# Editing a minibinder against bacterial L-rhamnose mutarotase

Target, L-rhamnose mutarotase: MKRKASIMFVHQDKYEEYKQRHDDIWPEMAEALKAHGAHHYSIFLDEETGRLFAYLEIEDEEKWRKMADTEVCQRWWKSMAPLMKTNSDFSPVAIDLKEVFYLD

Starting binder: QQEEEERRREIERQLKEGREQLDEQQMQQLQELMQKIASAKSKKEKQQLEAQQEQLVQQLRQQMKQRMLELAKELGGSEEQARKYYAAPYFV

In silico complex, binder last:
Amino acid sequence: MKRKASIMFVHQDKYEEYKQRHDDIWPEMAEALKAHGAHHYSIFLDEETGRLFAYLEIEDEEKWRKMADTEVCQRWWKSMAPLMKTNSDFSPVAIDLKEVFYLD
Amino acid sequence: QQEEEERRREIERQLKEGREQLDEQQMQQLQELMQKIASAKSKKEKQQLEAQQEQLVQQLRQQMKQRMLELAKELGGSEEQARKYYAAPYFV
């Protein structure tokens, strides 16, 4: 599996709602994540800056990319868009991170 | 080795800039429609405008994909590099 990490951005007055929405993640959304090969998906918040550090492991990069085309993912993005910095298609603004260390 | 890596970074910098420029233009189109939705006077009108928004978003995603693939080709880059800037695989 490949390890993926990114930075996303939540608005500072929306931290509690961001967490609550994920605590109550739609069953269809969780199912879609798993069906597209996501594992060990964690999101960490830096409360001083609003930076979200997402980490996950994916089975296959092409399989994972198809997640963005699903109706459930696009609904999820639109529902979350008021809480965070987004692109014009409601997808989150994200910075892809380079892996610089791994210890098995 | 170092010259090739520098060229790759420059291609990706230009892809990022091109993405940001197009996204800014696309956001203007989306904001115009969002204003119409916010001022809709009936549930039926709001639903029609929201359907138009969904169609617009799909068109914008395809436009970005096409633009990133074309720009990468013009710069001598790869489809893999372009995919980085039009595919958004991250969960929110």
């Amino acid at each position: 599996m490949k390890r993926k990490a990114s930075i996303m951005f939540v608005h500072q007055d929306k931290y509690e709602e961001y967490k609550q929405r994920h605590d109550d993640i739609w069953p269809e959304m969780a199912e879609a994540l798993k069906a597209h090969g996501a594992h060990h998906y964690s999101i960490f918040l830096d409360e001083e800056t609003g930076r979200l550090f997402a980490y996950l492991e994916i089975e296959d990069e092409e399989k994972w990319r198809k997640m963005a085309d699903t109706e459930v993912c696009q609904r999820w993005w639109k529902s979350m868009a008021p809480l965070m910095k987004t692109n014009s298609d409601f997808s989150p603004v994200a910075i892809d991170l380079k892996e610089v260390f791994y210890l098995d | 080795q170092q010259e090739e890596e520098e060229r790759r970074r420059e291609i990706e910098r230009q892809l990022k800039e091109g993405r940001e420029q197009l996204d800014e233009q696309q956001m203007q189109q989306l904001q115009e429609l969002m204003q119409k939705i916010a001022s809709a006077k009936s549930k039926k009108e709001k639903q029609q405008l929201e359907a138009q928004q969904e169609q617009l978003v799909q068109q914008l995603r395809q436009q970005m994909k096409q633009r990133m693939l074309e720009l990468a080709k013009e710069l001598g880059g790869s489809e893999e590099q372009a995919r980085k800037y039009y595919a958004a695989p991250y969960f929110v």

All structures and effects described here came from computational prediction, not from measurement.

## Design 1: V57H

Histidine replaced the binder's V57, which sat in helix 2 against target D89 and F90. Predicted binding was much weaker than for the template, meaning the best design so far. No reliable complex emerged, but a larger, polar ring probably fitted poorly in valine's space.

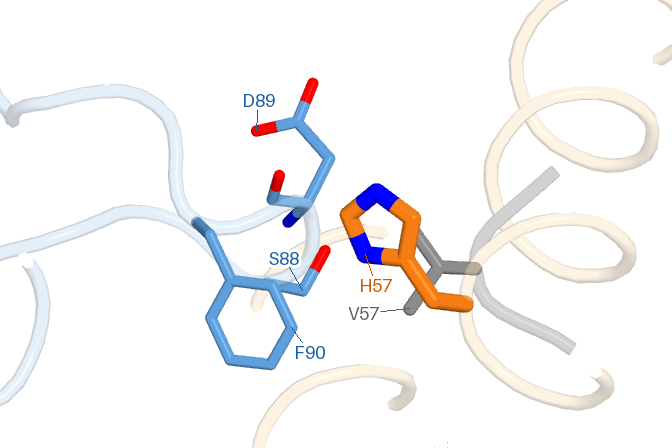
V57H beside target S88, D89 and F90, with the old side chain gray, the new one orange and target residues blue. Dashes in these pictures mark polar contacts in a single prediction; the discussion ignores those that don't recur across predictions.

## Design 2: V57S+L60F+A88K

While V57 rested on target D89 and F90, nearby L60 only grazed target S88, and A88, in the binder's terminal loop, grazed target A68. The combination was predicted to be harmful. Placement of the binder became uncertain. Serine may have sacrificed valine's packing, though no edit could be singled out.

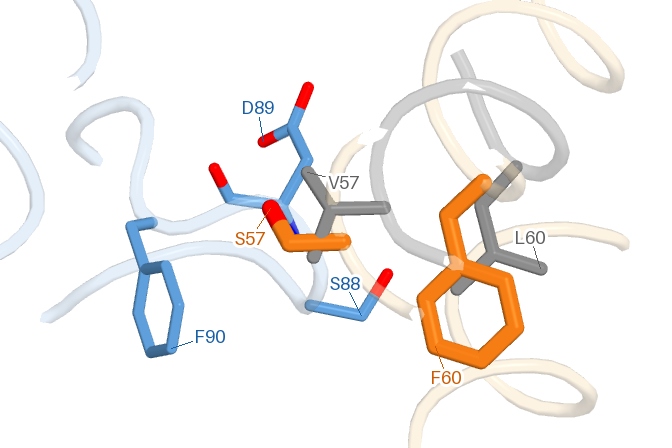
V57S+L60F with target S88, D89 and F90.

## Design 3: V57R+P89V+V92Q

Two loop residues changed along with V57: P89, which lay against target W64, and V92, which touched target W76 and made backbone hydrogen bonds to target H22 and W76. Predicted binding was sharply reduced, with no dependable arrangement to inspect. Polar replacements for both valines may have disrupted two separate patches.

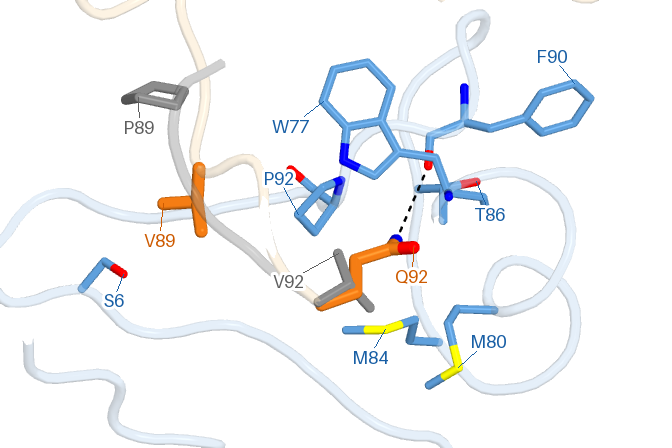
P89V+V92Q with target S6, W77, M80, M84, T86, F90 and P92.

## Design 4: M27N+V57I

M27 in helix 1 leaned on target N87 and S88, next to the stretch that V57 covered. These edits were predicted to be strongly deleterious, and the binding geometry was unresolved. Asparagine may have lacked methionine's nonpolar reach, or isoleucine may have crowded the site.

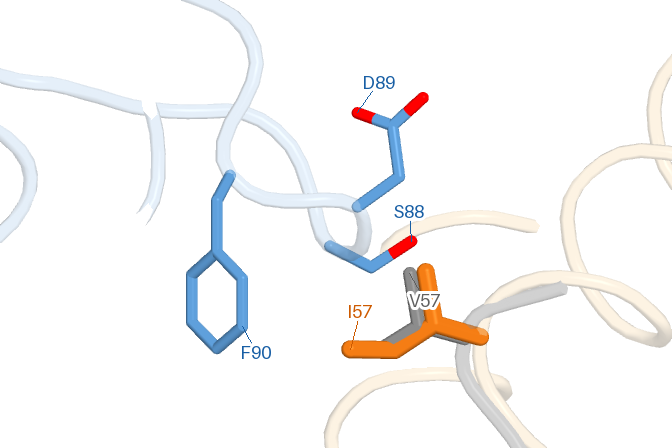
V57I with target S88, D89 and F90.

## Design 5: D23E+V92L

D23 in helix 1 touched target N87 and hydrogen-bonded to target S88, while the terminal V92 rested on target W76. Predicted binding was improved, and this design became the template.

E23 kept those hydrogen bonds and added packing against target S88. L92 nestled among target H22, L33, Y41, I43 and W76, its backbone bonding to target Y18 and H22. The longer leucine plausibly filled this largely hydrophobic pocket better, although either edit could have supplied the gain.

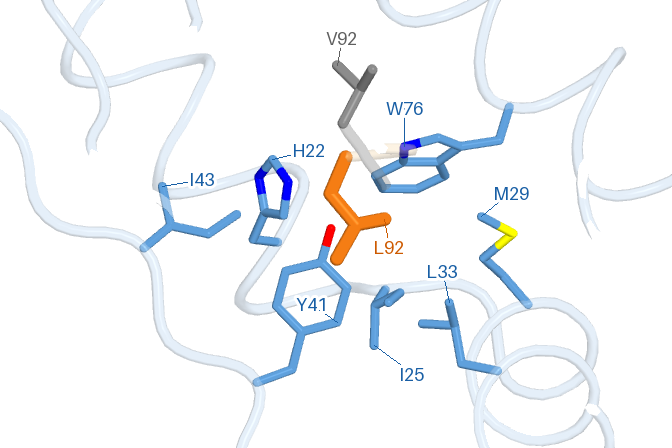
V92L with target H22, I25, M29, L33, Y41, I43 and W76.

## Design 6: L30Y

Tyrosine replaced L30, a helix 1 residue that contacted target S88 and F90. Predicted binding was far weaker, and the binder could not be placed reliably. A spot that suited leucine probably could not accommodate a long, rigid ring with a hydroxyl.

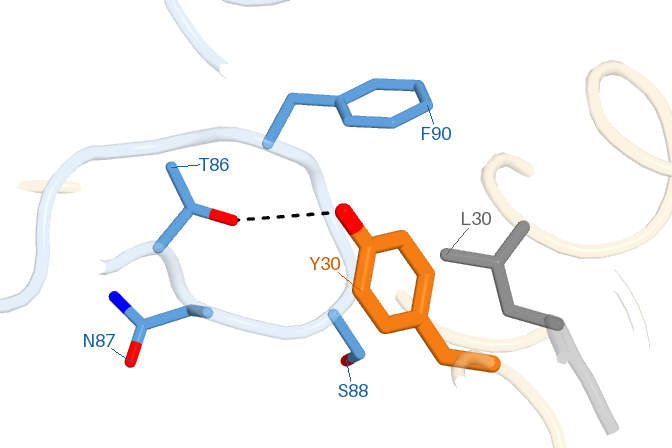
L30Y with target T86, N87, S88 and F90.

## Design 7: E23K+E80D

E23 hydrogen-bonded to target S88, including its backbone, whereas E80 in helix 3 had no consistent partner. The pair was predicted to be very harmful. Without a trustworthy complex the cause was unclear, but lysine cannot accept hydrogen bonds as glutamate does, making E23K the likelier suspect.

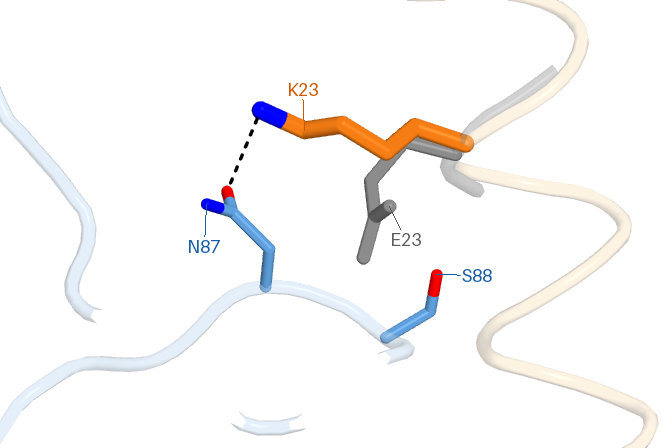
E23K with target N87 and S88.

## Design 8: R61Y+A87S+A88I

R61 in helix 2 formed salt bridges with target D69 and D89 and hydrogen-bonded to the backbone of target A68. The binder's A87 merely brushed target R65, as A88 did target A68, W77 and S91. Predicted binding was greatly reduced, leaving no convincing placement. Losing a positive charge between two aspartates seemed a likely cause, though the alanine replacements may have contributed.

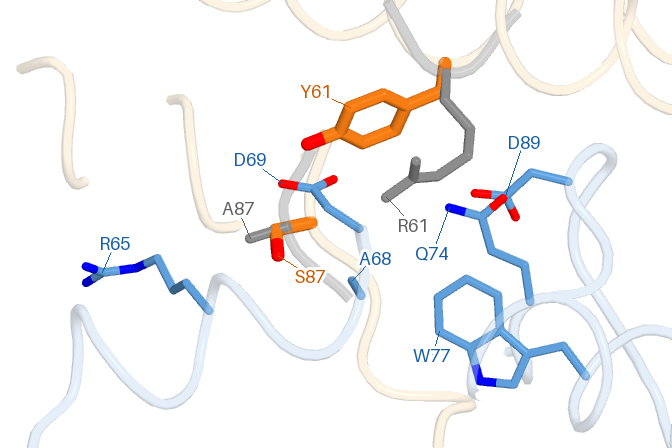
R61Y+A87S, overlaid on the template's pose, with target R65, A68, D69, Q74, W77 and D89.

## Design 9: E23Q+L92W

E23 held target N87 and S88, and L92 occupied the pocket around target L33, Y41 and W76. Editing both was predicted to be highly deleterious. The complex was too uncertain to interpret. Tryptophan may have overfilled the pocket, and neutral glutamine may have made poorer hydrogen bonds.

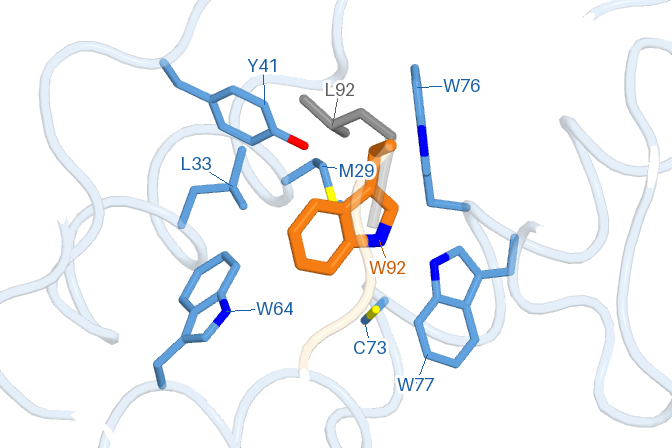
L92W with target M29, L33, Y41, W64, C73, W76 and W77.

## Design 10: M27N+V57Y

The binder's M27 and V57 together covered the target loop from N87 to F90. Predicted binding was much weaker, with no settled geometry. Tyrosine was perhaps too bulky, but M27N, shared with design 4, could also have explained both results.

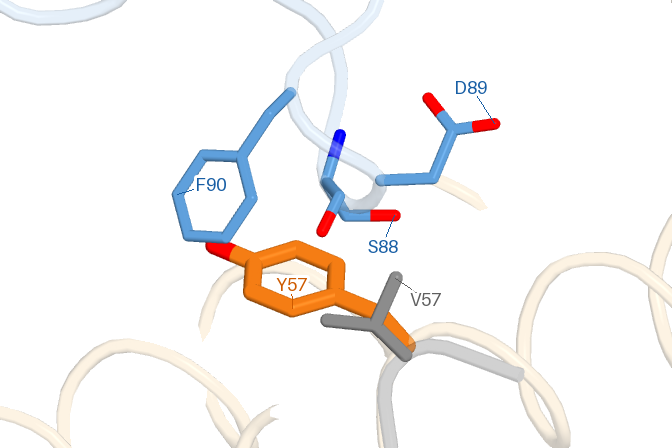
V57Y, overlaid on the template's pose, with target S88, D89 and F90.

## Design 11: R83L

R83 in helix 3 lay against target R65, another positive side chain. Leucine here was predicted to be beneficial and was carried forward.

L83 still contacted target R65, and the binder's Y86 gained a hydrogen bond to target D69. Leucine probably removed charge repulsion while preserving contact with the nonpolar stem of the target's arginine.

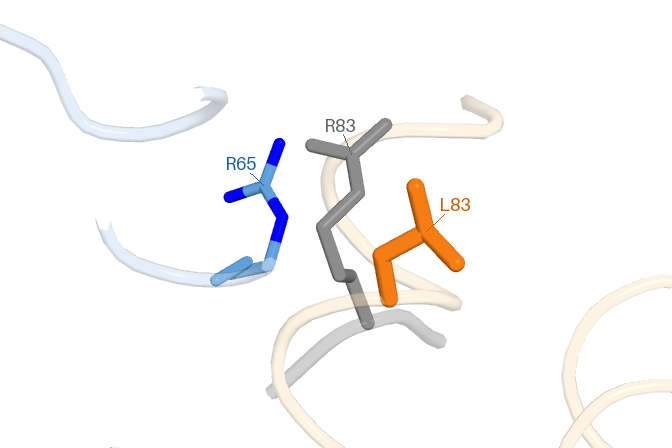
R83L with target R65.

## Design 12: R19Y

In the template, R19 in helix 1 made only glancing contact with target N87. Predicted binding was reduced by the edit.

Y19 did hydrogen-bond to target N87, but distant contacts shifted. The binder's Y86 and P89 lost hydrogen bonds to target D69 and W64, respectively, and its Y90 moved from target S6 to W64. Those losses may have outweighed the gains, though the contacts did not explain why so remote a region responded.

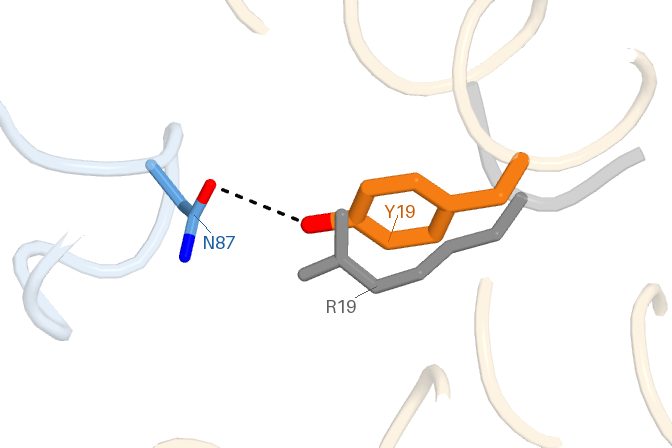
R19Y with target N87.

## Design 13: Y90T

Y90 in the terminal loop lay across target K4, A5, S6, L56 and D96, hydrogen-bonding to D96 and the A5 backbone. Predicted binding was essentially unchanged, so the template kept tyrosine.

T90 contacted target W64 and W77 instead. Binder P89 and F91 lost backbone hydrogen bonds, while L92 gained one to target Y41. The loop apparently traded one arrangement for a comparable one.

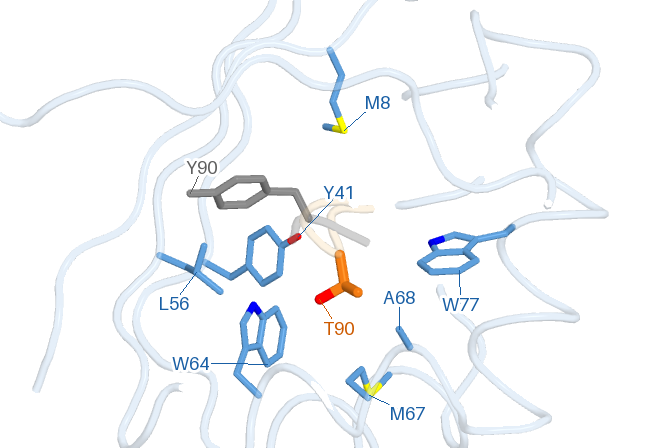
Y90T with target M8, Y41, L56, W64, M67, A68 and W77.

## Design 14: Q25K+L60F

Q25 in helix 1 had no lasting target contact, and L60 in helix 2 only just reached target S88. The edits were predicted to be helpful, and both entered the template.

K25 remained unengaged, but F60 pressed against target S88. The binder's R61 also gained contact with target Q74, and L92 with target M29. The larger ring may have closed a gap, although it was not tested alone. This suggested that V57S or A88K accounted for the loss in design 2.

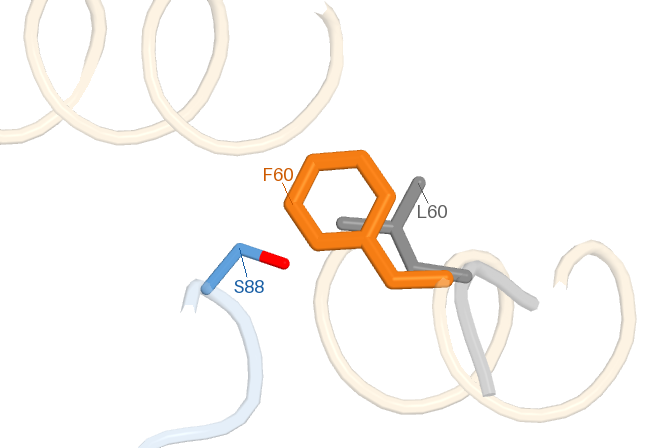
L60F with target S88.

## Design 15: E54D+P89G+Y90L

E54 in helix 2 formed a salt bridge with target K78. In the binder's loop, P89 made a backbone hydrogen bond to target W64, and Y90 covered target K4 to S6, L56 and D96. Predicted binding was stronger, and all three edits were kept.

D54 retained the salt bridge, and G89 touched the target only lightly. L90 settled against target W64, R65, M67, A68 and W77, while the binder's F91 left target L33, W64 and M67 and gained S6 and M8. Glycine's flexibility may have let both hydrophobic side chains find better seats, but the edits' contributions were not separated.

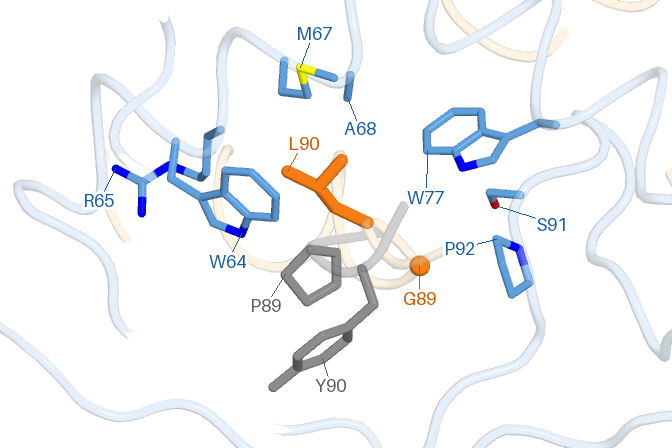
P89G+Y90L with target W64, R65, M67, A68, W77, S91 and P92.

## Design 16: G89Y+F91T

G89 skimmed the target near S91 and P92. Its neighbour F91 fitted against target S6, M8, A54, L56 and A94, with a backbone hydrogen bond to target W77. The pair was predicted to be deleterious and was dropped.

Y89 reached target D96. T91 kept the backbone bond but packed only against target M8. Losing phenylalanine's broad hydrophobic contact was a plausible cause, as was losing glycine's flexibility.

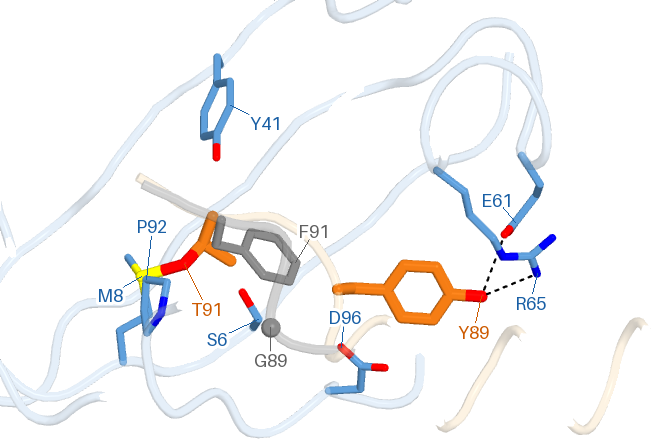
G89Y+F91T with target S6, M8, Y41, E61, R65, P92 and D96.

## What this target wants from a binder

Design 15 was the best overall, with far stronger predicted binding than the start. It carried D23E+Q25K+E54D+L60F+R83L+P89G+Y90L+V92L.

Final binder: QQEEEERRREIERQLKEGREQLEEKQMQQLQELMQKIASAKSKKEKQQLEAQQDQLVQQFRQQMKQRMLELAKELGGSEEQALKYYAAGLFL

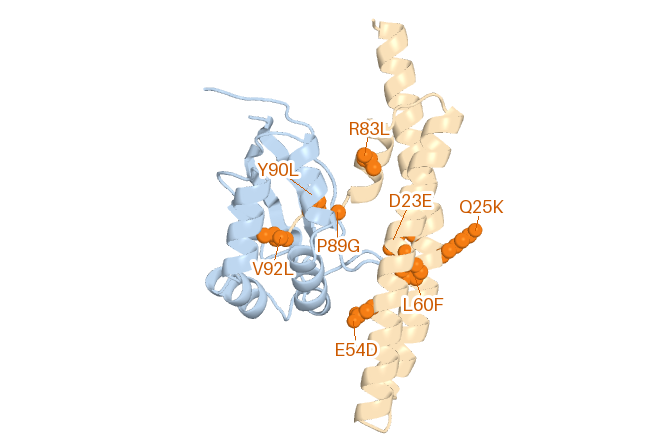
The final complex, with the target pale blue, the binder pale orange and side chains that differ from the start as orange spheres.

Around the target's N87 to F90 loop, the predictions favored closely fitted nonpolar side chains: binder M27, L30, V57 and F60. Polar contacts framed them, with binder E23 and Q26 hydrogen-bonding to target S88, acidic D54 pairing with target K78, and basic R61 with target D89.

At the binder's tail, they favored a flexible G89 followed by three hydrophobic residues: L90 against target W64 and W77, aromatic F91 against target M8 and L56, and L92 against target M29, L33 and Y41. At binder position 83, facing target R65, uncharged leucine was preferred to arginine.

The predictions disfavored tyrosine at binder positions 19 and 30, and every design that replaced V57. Designs that removed M27, R61 or F91, lost the acid at 23 or put tryptophan at 92 also fared worse, though each of those edits was tried only alongside others.